The binder in this study covered a patch of an SMI1/KNR4 family protein from Mucilaginibacter, made up of a glutamate-rich helix, parts of several strands, and the loops around them. The patch mixed acidic and hydrophobic side chains with a short run of glycines.

Target sequence: MENLVGLLSKYGFEPRSQPLALAILAAIPFELPEDYLFYLKNYETFEDFIVSEYVSLWTADELLETNEGFGITENLPNVFGIGGNGGGEFIGIEFLSNGTHRIILSDLVSLEEEYFIEIGKSFSDMLIRLDNGREWFE

The starting design, a 94-residue minibinder: DEDARRLRHKYLNPFYIEERFGGGGDDNPDFDREKFRAFLEENPEVLEEYRRRFRRRFKRPFTMDEIVEFVAQYAELYRRLRRFRRRRRRRERR

Modelled complex:
């Protein structure tokens, strides 16, 4: 299997031309998983298909505003939205009560936990699943 | 499934949706429900892909009306978010 850097390179993620401002990272009220944080600090935003699914990752300086604007912050306090799929759904990091996390997909209209689906055990695992041709809704 | 992937790449692409049916952008017209409905009627394979995804998502079949309304609601929500971001960026530059 390819490591995270290999997958990001394969799909044409662009390395950052300017460092991500520390103030942006400091404002995020979650302890971000190490792999997503690595992506966020070192790569520009991404929006394209990865094999079977459209992936739109939100830019770092808009993450908080976007979570607030879609109502994620208010309605899903243990979820941090990081992107969308171009079809009315968002990709989020769900922080679990046992101190672990997963990557979920859910809709932006209901914002209810019963509609979450797991699309990865981590940001890296999500990318591996997509690289293997897996669809969100198997 | 390769056919389904090709359909998603071309027709469920948010840039295609915005460009052709509106919504999403600052100066774009409002999302045109009737035009989108007509498109789905003319392209049953695209409609079937929407039906498949919504059925799996919500565990019941969706009618064309429900699909059109869901897509329209999302387009208008996204448009409002983009206007908010542009207003904040103008204030910050000053």
């Amino acid at each position: 299997m390819e490591n995270l850097v290999g997958l990001l390179s394969k799909y044409g993620f662009e390395p950052r031309s300017q460092p991500l401002a520390l103030a942006i990272l400091a404002a995020i009220p979650f302890e971000l998983p190490e792999d997503y944080l690595f992506y966020l600090k070192n790569y520009e935003t991404f929006e394209d298909f990865i094999v079977s699914e459209y992936v739109s990752l939100w830019t770092a300086d808009e993450l908080l505003e976007t979570n607030e604007g879609f109502g994620i912050t208010e309605n899903l306090p243990n979820v941090f939205g990081i992107g969308g799929n171009g079809g009315g759904e968002f990709i989020g990091i769900e922080f679990l009560s046992n101190g672990t996390h997963r990557i979920i997909l859910s809709d932006l209209v209901s914002l209810e936990e019963e509609y979450f689906i797991e699309i990865g055990k981590s940001f890296s695992d999500m990318l591996i699943r997509l690289d293997n041709g897996r669809e969100w809704f198997e | 499934d390769e056919d389904a992937r090709r359909l998603r790449h071309k027709y469920l692409n948010p840039f295609y949706i915005e460009e052709r049916f509106g919504g999403g952008g600052d100066d774009n017209p409002d999302f045109d429900r009737e035009k989108f409905r007509a498109f789905l009627e003319e392209n049953p394979e695209v409609l079937e892909e929407y039906r498949r995804r919504f059925r799996r998502r919500f565990k019941r079949p969706f009618t064309m009306d429900e699909i059109v309304e869901f897509v329209a609601q999302y387009a208008e929500l996204y448009r409002r978010l983009r206007r908010f971001r542009r207003r904040r960026r103008r204030r910050e530059r000053r």

All structures were computed, and every verdict on binding came from a prediction about the interface, with nothing measured. Each round edited the best design so far, called the baseline, and was compared with it. The first baseline was the starting design, which could not be placed on the target with confidence.

## Round 1: R56A/R85D/R88E

The R56A/R85D/R88E variant's predicted affinity for the target was maintained. The edits removed one arginine from the binder's helix 4 and replaced two in helix 5 with acids. Despite this large shift in charge, the binder still had no reliable placement, and the baseline stayed.

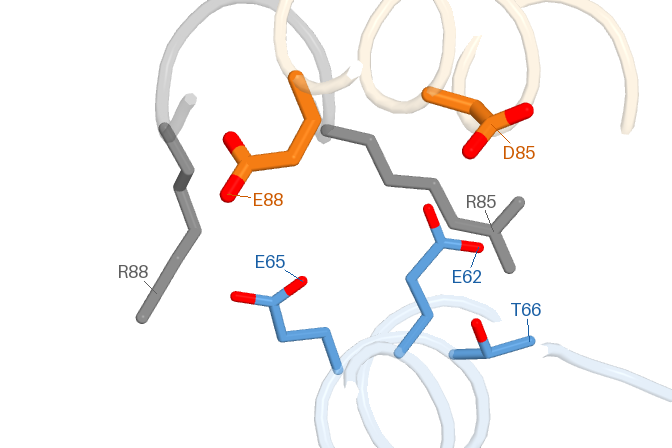
R85D/R88E near target E62, E65 and T66, with old side chains in gray, new ones in orange and target residues in blue. Here and below, any dashes link polar atoms that lie close in one sampled model; the text follows the consensus of the predictions, so the two can differ.

## Round 2: R56V

R56V kept predicted affinity about the same. Valine put a short, branched hydrocarbon in place of a long, charged side chain in helix 4. The binding mode remained unresolved, and the edit was dropped.

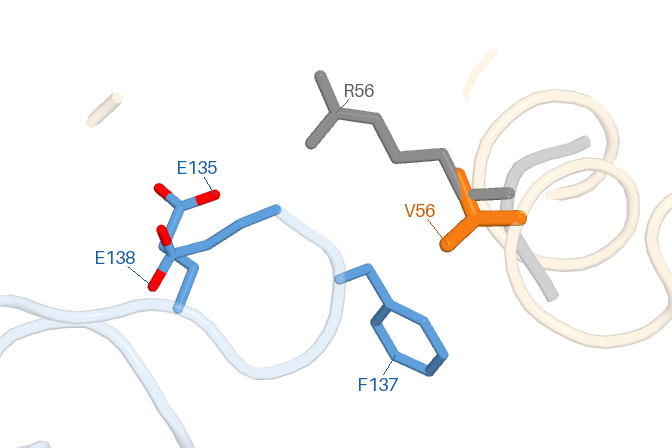
R56V near target E135, F137 and E138.

## Round 3: R8K/L81Q

With R8K/L81Q in place, the binder appeared to match the baseline in the prediction. Lysine preserved a positive charge in helix 1, while glutamine made a site in helix 5 polar. Neither could be assigned a dependable partner on the target, and neither was kept.

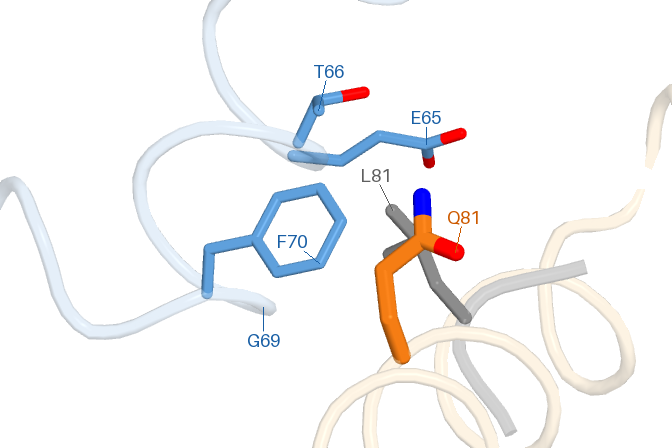
L81Q near target E65, T66, G69 and F70.

## Round 4: N13A/F15M

N13A/F15M left the binder's modelled hold on the target as it was. A13, in the loop after helix 1, formed a backbone-to-backbone hydrogen bond with target G86, while M15 in helix 2 found no lasting partner. A contact could now be described, but it came with no advantage, so the baseline stood.

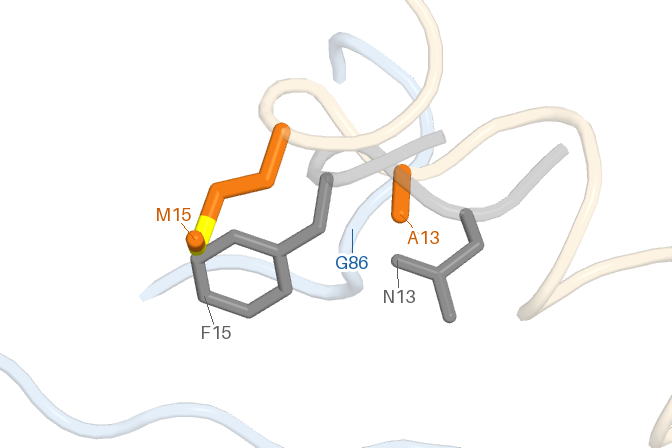
N13A/F15M near target G86, with the old binder overlaid on the new pose.

## Round 5: H9S

The binder with H9S was a predicted hit comparable to the baseline. Exchanging an imidazole ring for a small hydroxyl-bearing side chain in helix 1 left the placement uncertain, so histidine stayed.

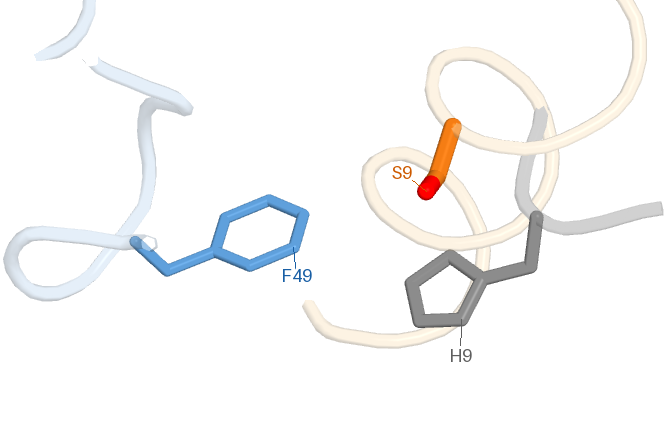
H9S near target F49, with the old binder overlaid on the new pose.

## Round 6: N13H/R53M/R88K

The N13H/R53M/R88K variant's computed affinity held level. The edits added a ring to the first loop, removed a charge from helix 4 and exchanged one base for another in helix 5. No trustworthy complex emerged, and all three were set aside.

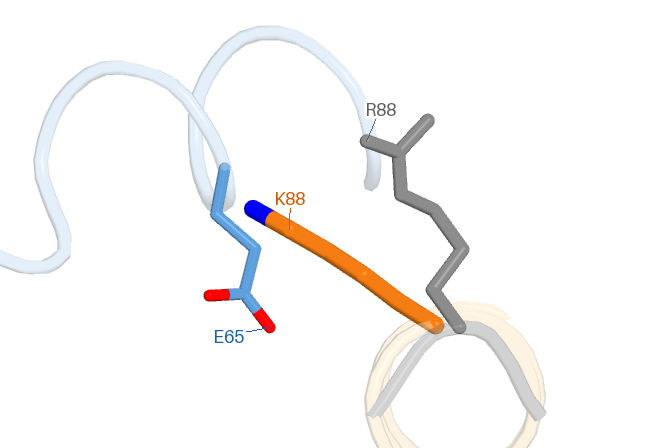
R88K near target E65, with the old binder overlaid on the new pose.

## Round 7: R56T

R56T made no real difference to predicted affinity. Threonine resembles valine in shape but carries a hydroxyl. Like valine, it left the binder without a settled position and was not retained.

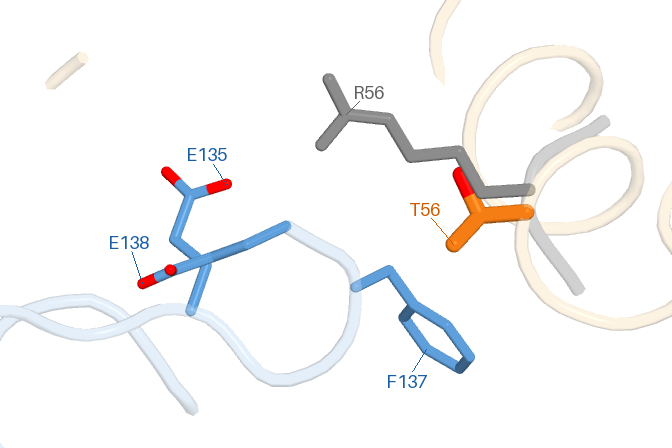
R56T near target E135, F137 and E138.

## Round 8: R5K/H9A/R85K

Carrying R5K/H9A/R85K, the binder was predicted to do about as well as the baseline. The lysines conserved charge in helices 1 and 5, and alanine trimmed position 9 to a methyl group. The docking stayed ambiguous, and the baseline was unchanged.

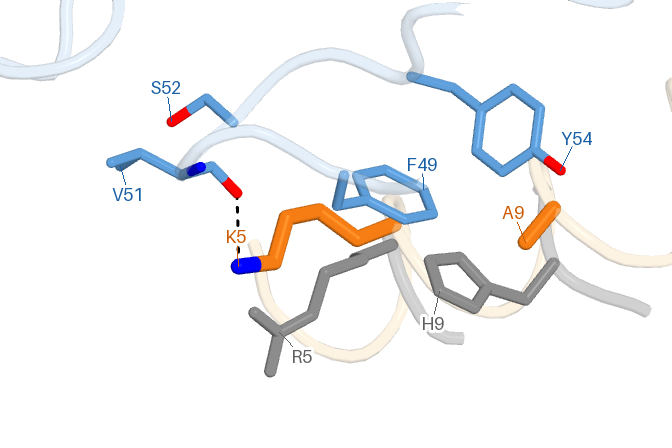
R5K/H9A near target F49, V51, S52 and Y54, with the old binder overlaid on the new pose.

## Round 9: L77M

L77M left the predicted grip much as before. Methionine offered a more flexible hydrophobic side chain in helix 5, but with no firm pose its fit could not be judged. Leucine remained.

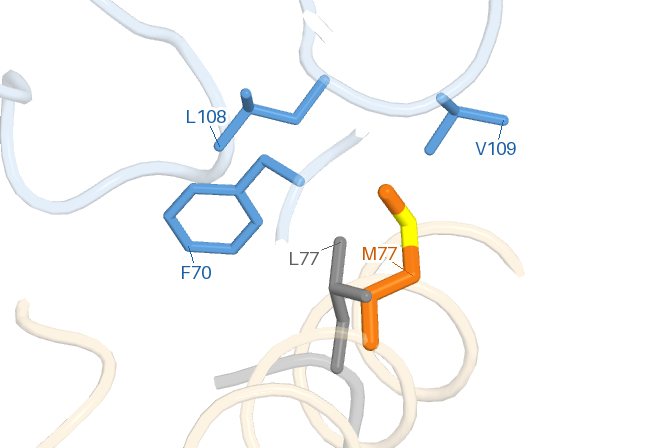
L77M near target F70, L108 and V109.

## Round 10: R56H

The R56H binder was another hit on a par with the baseline in the prediction, and was not kept. Alanine, valine, threonine and histidine had now all appeared at binder position 56 without producing a well-defined complex.

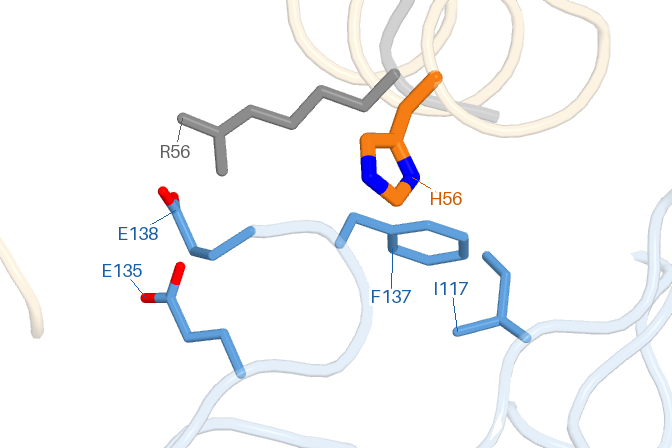
R56H near target I117, E135, F137 and E138.

## Round 11: R57M

The R57M variant's predicted affinity for the target increased. Where the arginine version had no dependable placement, M57 in helix 4 lay against target E89, S106, D107, I117 and F137.

The two acids might have seemed to call for arginine. However, I117 and F137 offered nonpolar surface, which a flexible methionine could probably cover without the cost of burying a charge. This edit was made alone, so the gain belonged to it, and it entered the baseline.

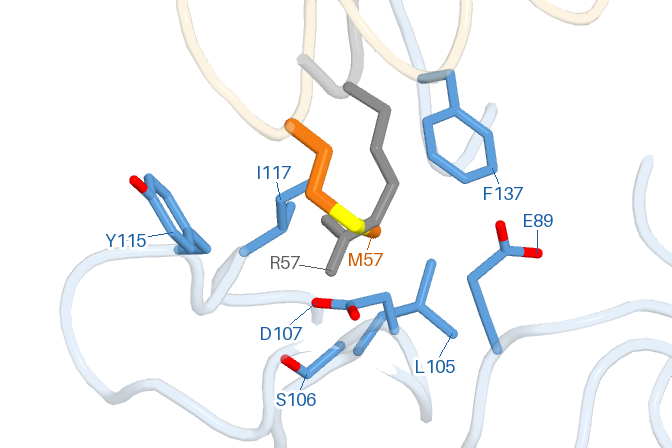
R57M among target E89, S106, D107, Y115, I117 and F137.

## Round 12: L81F/R83I

L81F/R83I raised predicted affinity. In helix 5, L81 had rested on target G69 and F70, and F81 kept both while also reaching T66. Glycine leaves room on a helix surface, which a broad ring may have filled better. Position 83 had no persistent target contact as either residue.

Nearby, binder F84 gained packing on target G69. Binder R85 traded a hydrogen bond to T66 for packing on E65, and R88 moved its salt bridge from E65 to E68. The contacts pointed toward F81, but the edits were not tested apart. Both were carried forward.

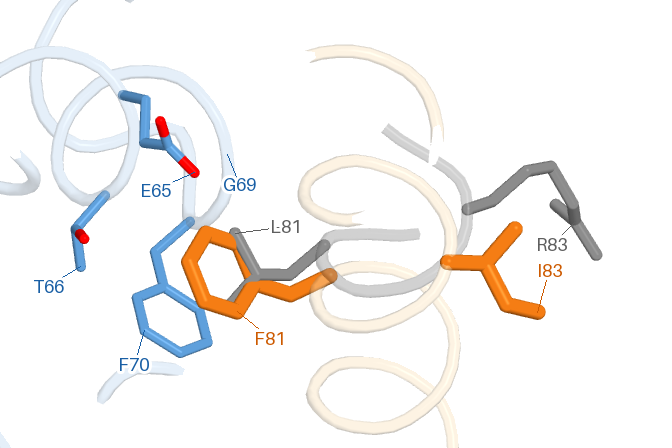
L81F/R83I near target E65, T66, G69 and F70.

## Round 13: R56V

With R56V in place, the binder was predicted to outbind the baseline, and the edit was kept. Both arginine and valine packed against target F137. Elsewhere, binder R88 regained its salt bridge with target E65, while M57 lost touch with S106 and R85 with E65.

These shifts did not clearly explain the gain, though a compact nonpolar group beside M57 may have suited the target's aromatic ring. The same edit had been neutral in round 2, so its value apparently depended on the rest of the interface being in place.

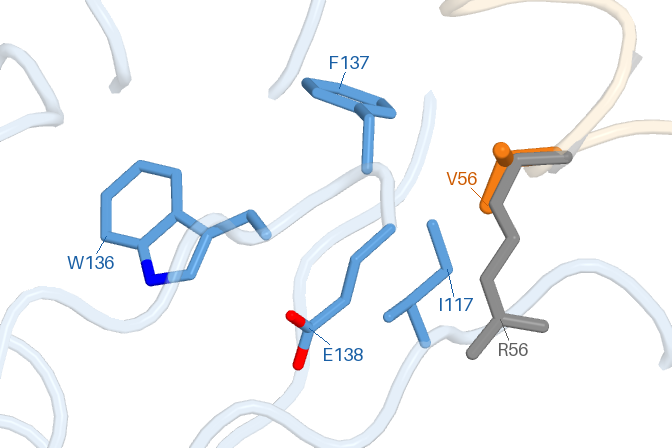
R56V near target I117, W136, F137 and E138.

## Round 14: R5K/F84Y

R5K/F84Y left the computed hold about as tight as the baseline's. Binder R5 had packed on target F49 and S52 and formed a salt bridge with E135, whereas K5 made only a hydrogen bond to the backbone of V51. In helix 5, F84 had leaned on target E65, while Y84 lay against E68 and G69 and hydrogen-bonded to E68. Losses and gains may have cancelled, or both may have been minor. Neither edit was adopted.

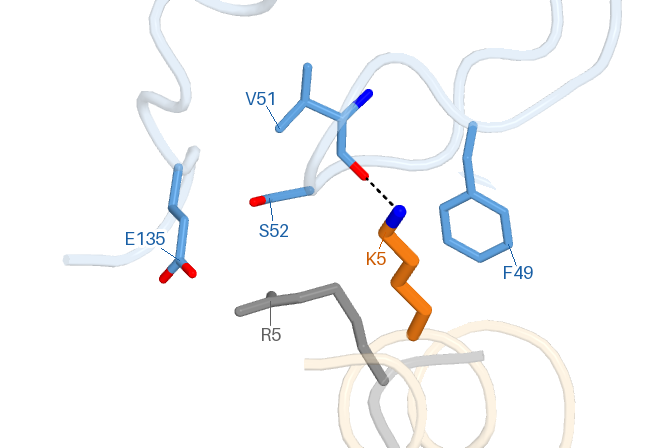
R5K near target F49, V51, S52 and E135.

## Round 15: R6Q

The binder with R6Q was a comparable hit to the baseline, as modelled. R6 in helix 1 had formed a salt bridge with target D48 and packed on F49, and Q6 kept neither contact. Binder R8 gained a hydrogen bond to the backbone of target S52, while R5 lost its packing there. The salt bridge was apparently dispensable, as solvent-exposed ones often are, but the baseline retained R6.

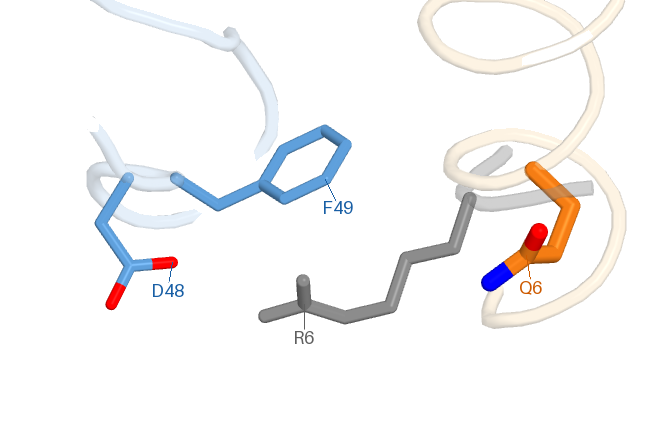
R6Q near target D48 and F49.

## Round 16: L12V/E92Q

The L12V/E92Q variant's expected affinity was maintained. Leucine and valine at the end of helix 1 both only grazed target G86 and G87. Binder E92 had no regular partner, and Q92 merely brushed target E65. Such marginal contacts fitted the level result, and the edits were dropped.

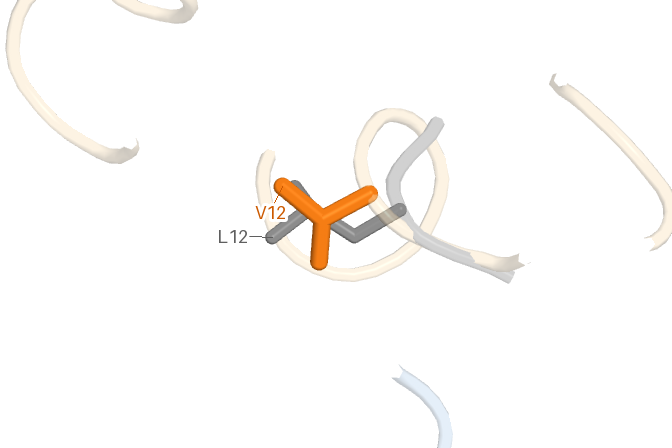
L12V, with no target residue close enough to be drawn.

## Round 17: R6Q/P14M/L77I

R6Q/P14M/L77I raised predicted affinity by a wide margin. Q6 again gave up the contacts with target D48 and F49. In helix 2, M14 kept proline's packing on target G87 and added a backbone-to-backbone hydrogen bond with G86. Unlike proline, methionine has a backbone NH and more conformational freedom, either of which could have helped it meet the glycine loop.

In helix 5, I77 kept leucine's contacts with target F70 and L108 and also reached V109. Binder Y78 gained a hydrogen bond to the backbone of target G87, and R85 packed on E65 again. Since R6Q alone had been neutral, the gain probably involved P14M, L77I or both, but neither was isolated. All three edits were kept.

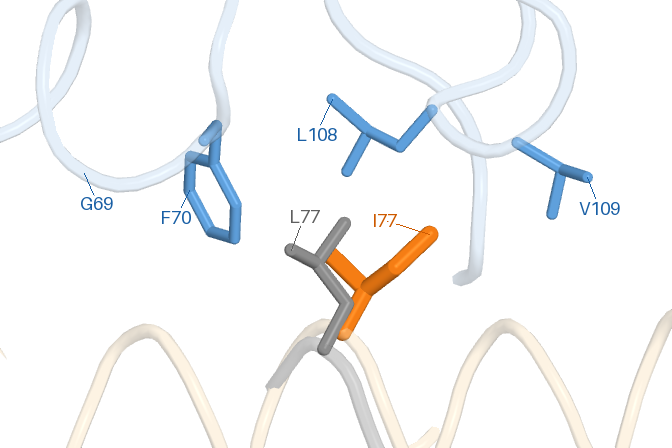
L77I near target G69, F70, L108 and V109.

## The resulting design and what the target wanted

The best design overall carried R6Q/P14M/R56V/R57M/L77I/L81F/R83I. It had a confidently modelled interface and was predicted to bind far better than the start.

Final sequence: DEDARQLRHKYLNMFYIEERFGGGGDDNPDFDREKFRAFLEENPEVLEEYRRRFRVMFKRPFTMDEIVEFVAQYAEIYRRFRIFRRRRRRRERR

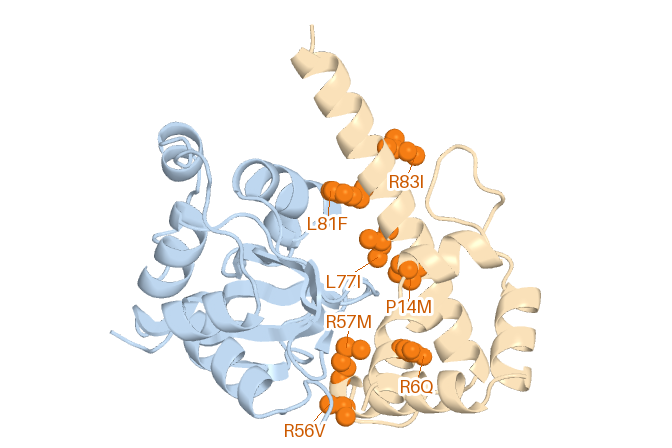
The whole final complex, with the target in pale blue, the binder in pale orange and side chains that differ from the start as orange spheres.

The predictions favored nonpolar side chains on two patches. On target I117 and F137, the best-supported choices were flexible methionine at binder position 57 and compact valine at 56. Across target T66, G69, F70, L108 and V109, the favored designs placed isoleucine at 77 and an aromatic ring at 81, although both arrived with other edits.

The target's glycine loop offered backbone partners, with G86 bonding to the main chain of binder M14 and G87 to binder Y78. Around the edge, binder R8 and R52 paired with target E135, R88 with E68, and R89 with E62 and E65, though the worth of these salt bridges was not tested singly.

No round was plainly worse than its baseline, so the evidence on what to avoid was limited. The predictions argued against arginine at binder positions 56 and 57 and, less firmly, proline at 14. They also discouraged counting on the salt bridge to target D48, or dismissing an edit that had been tried only before the binder had a settled pose.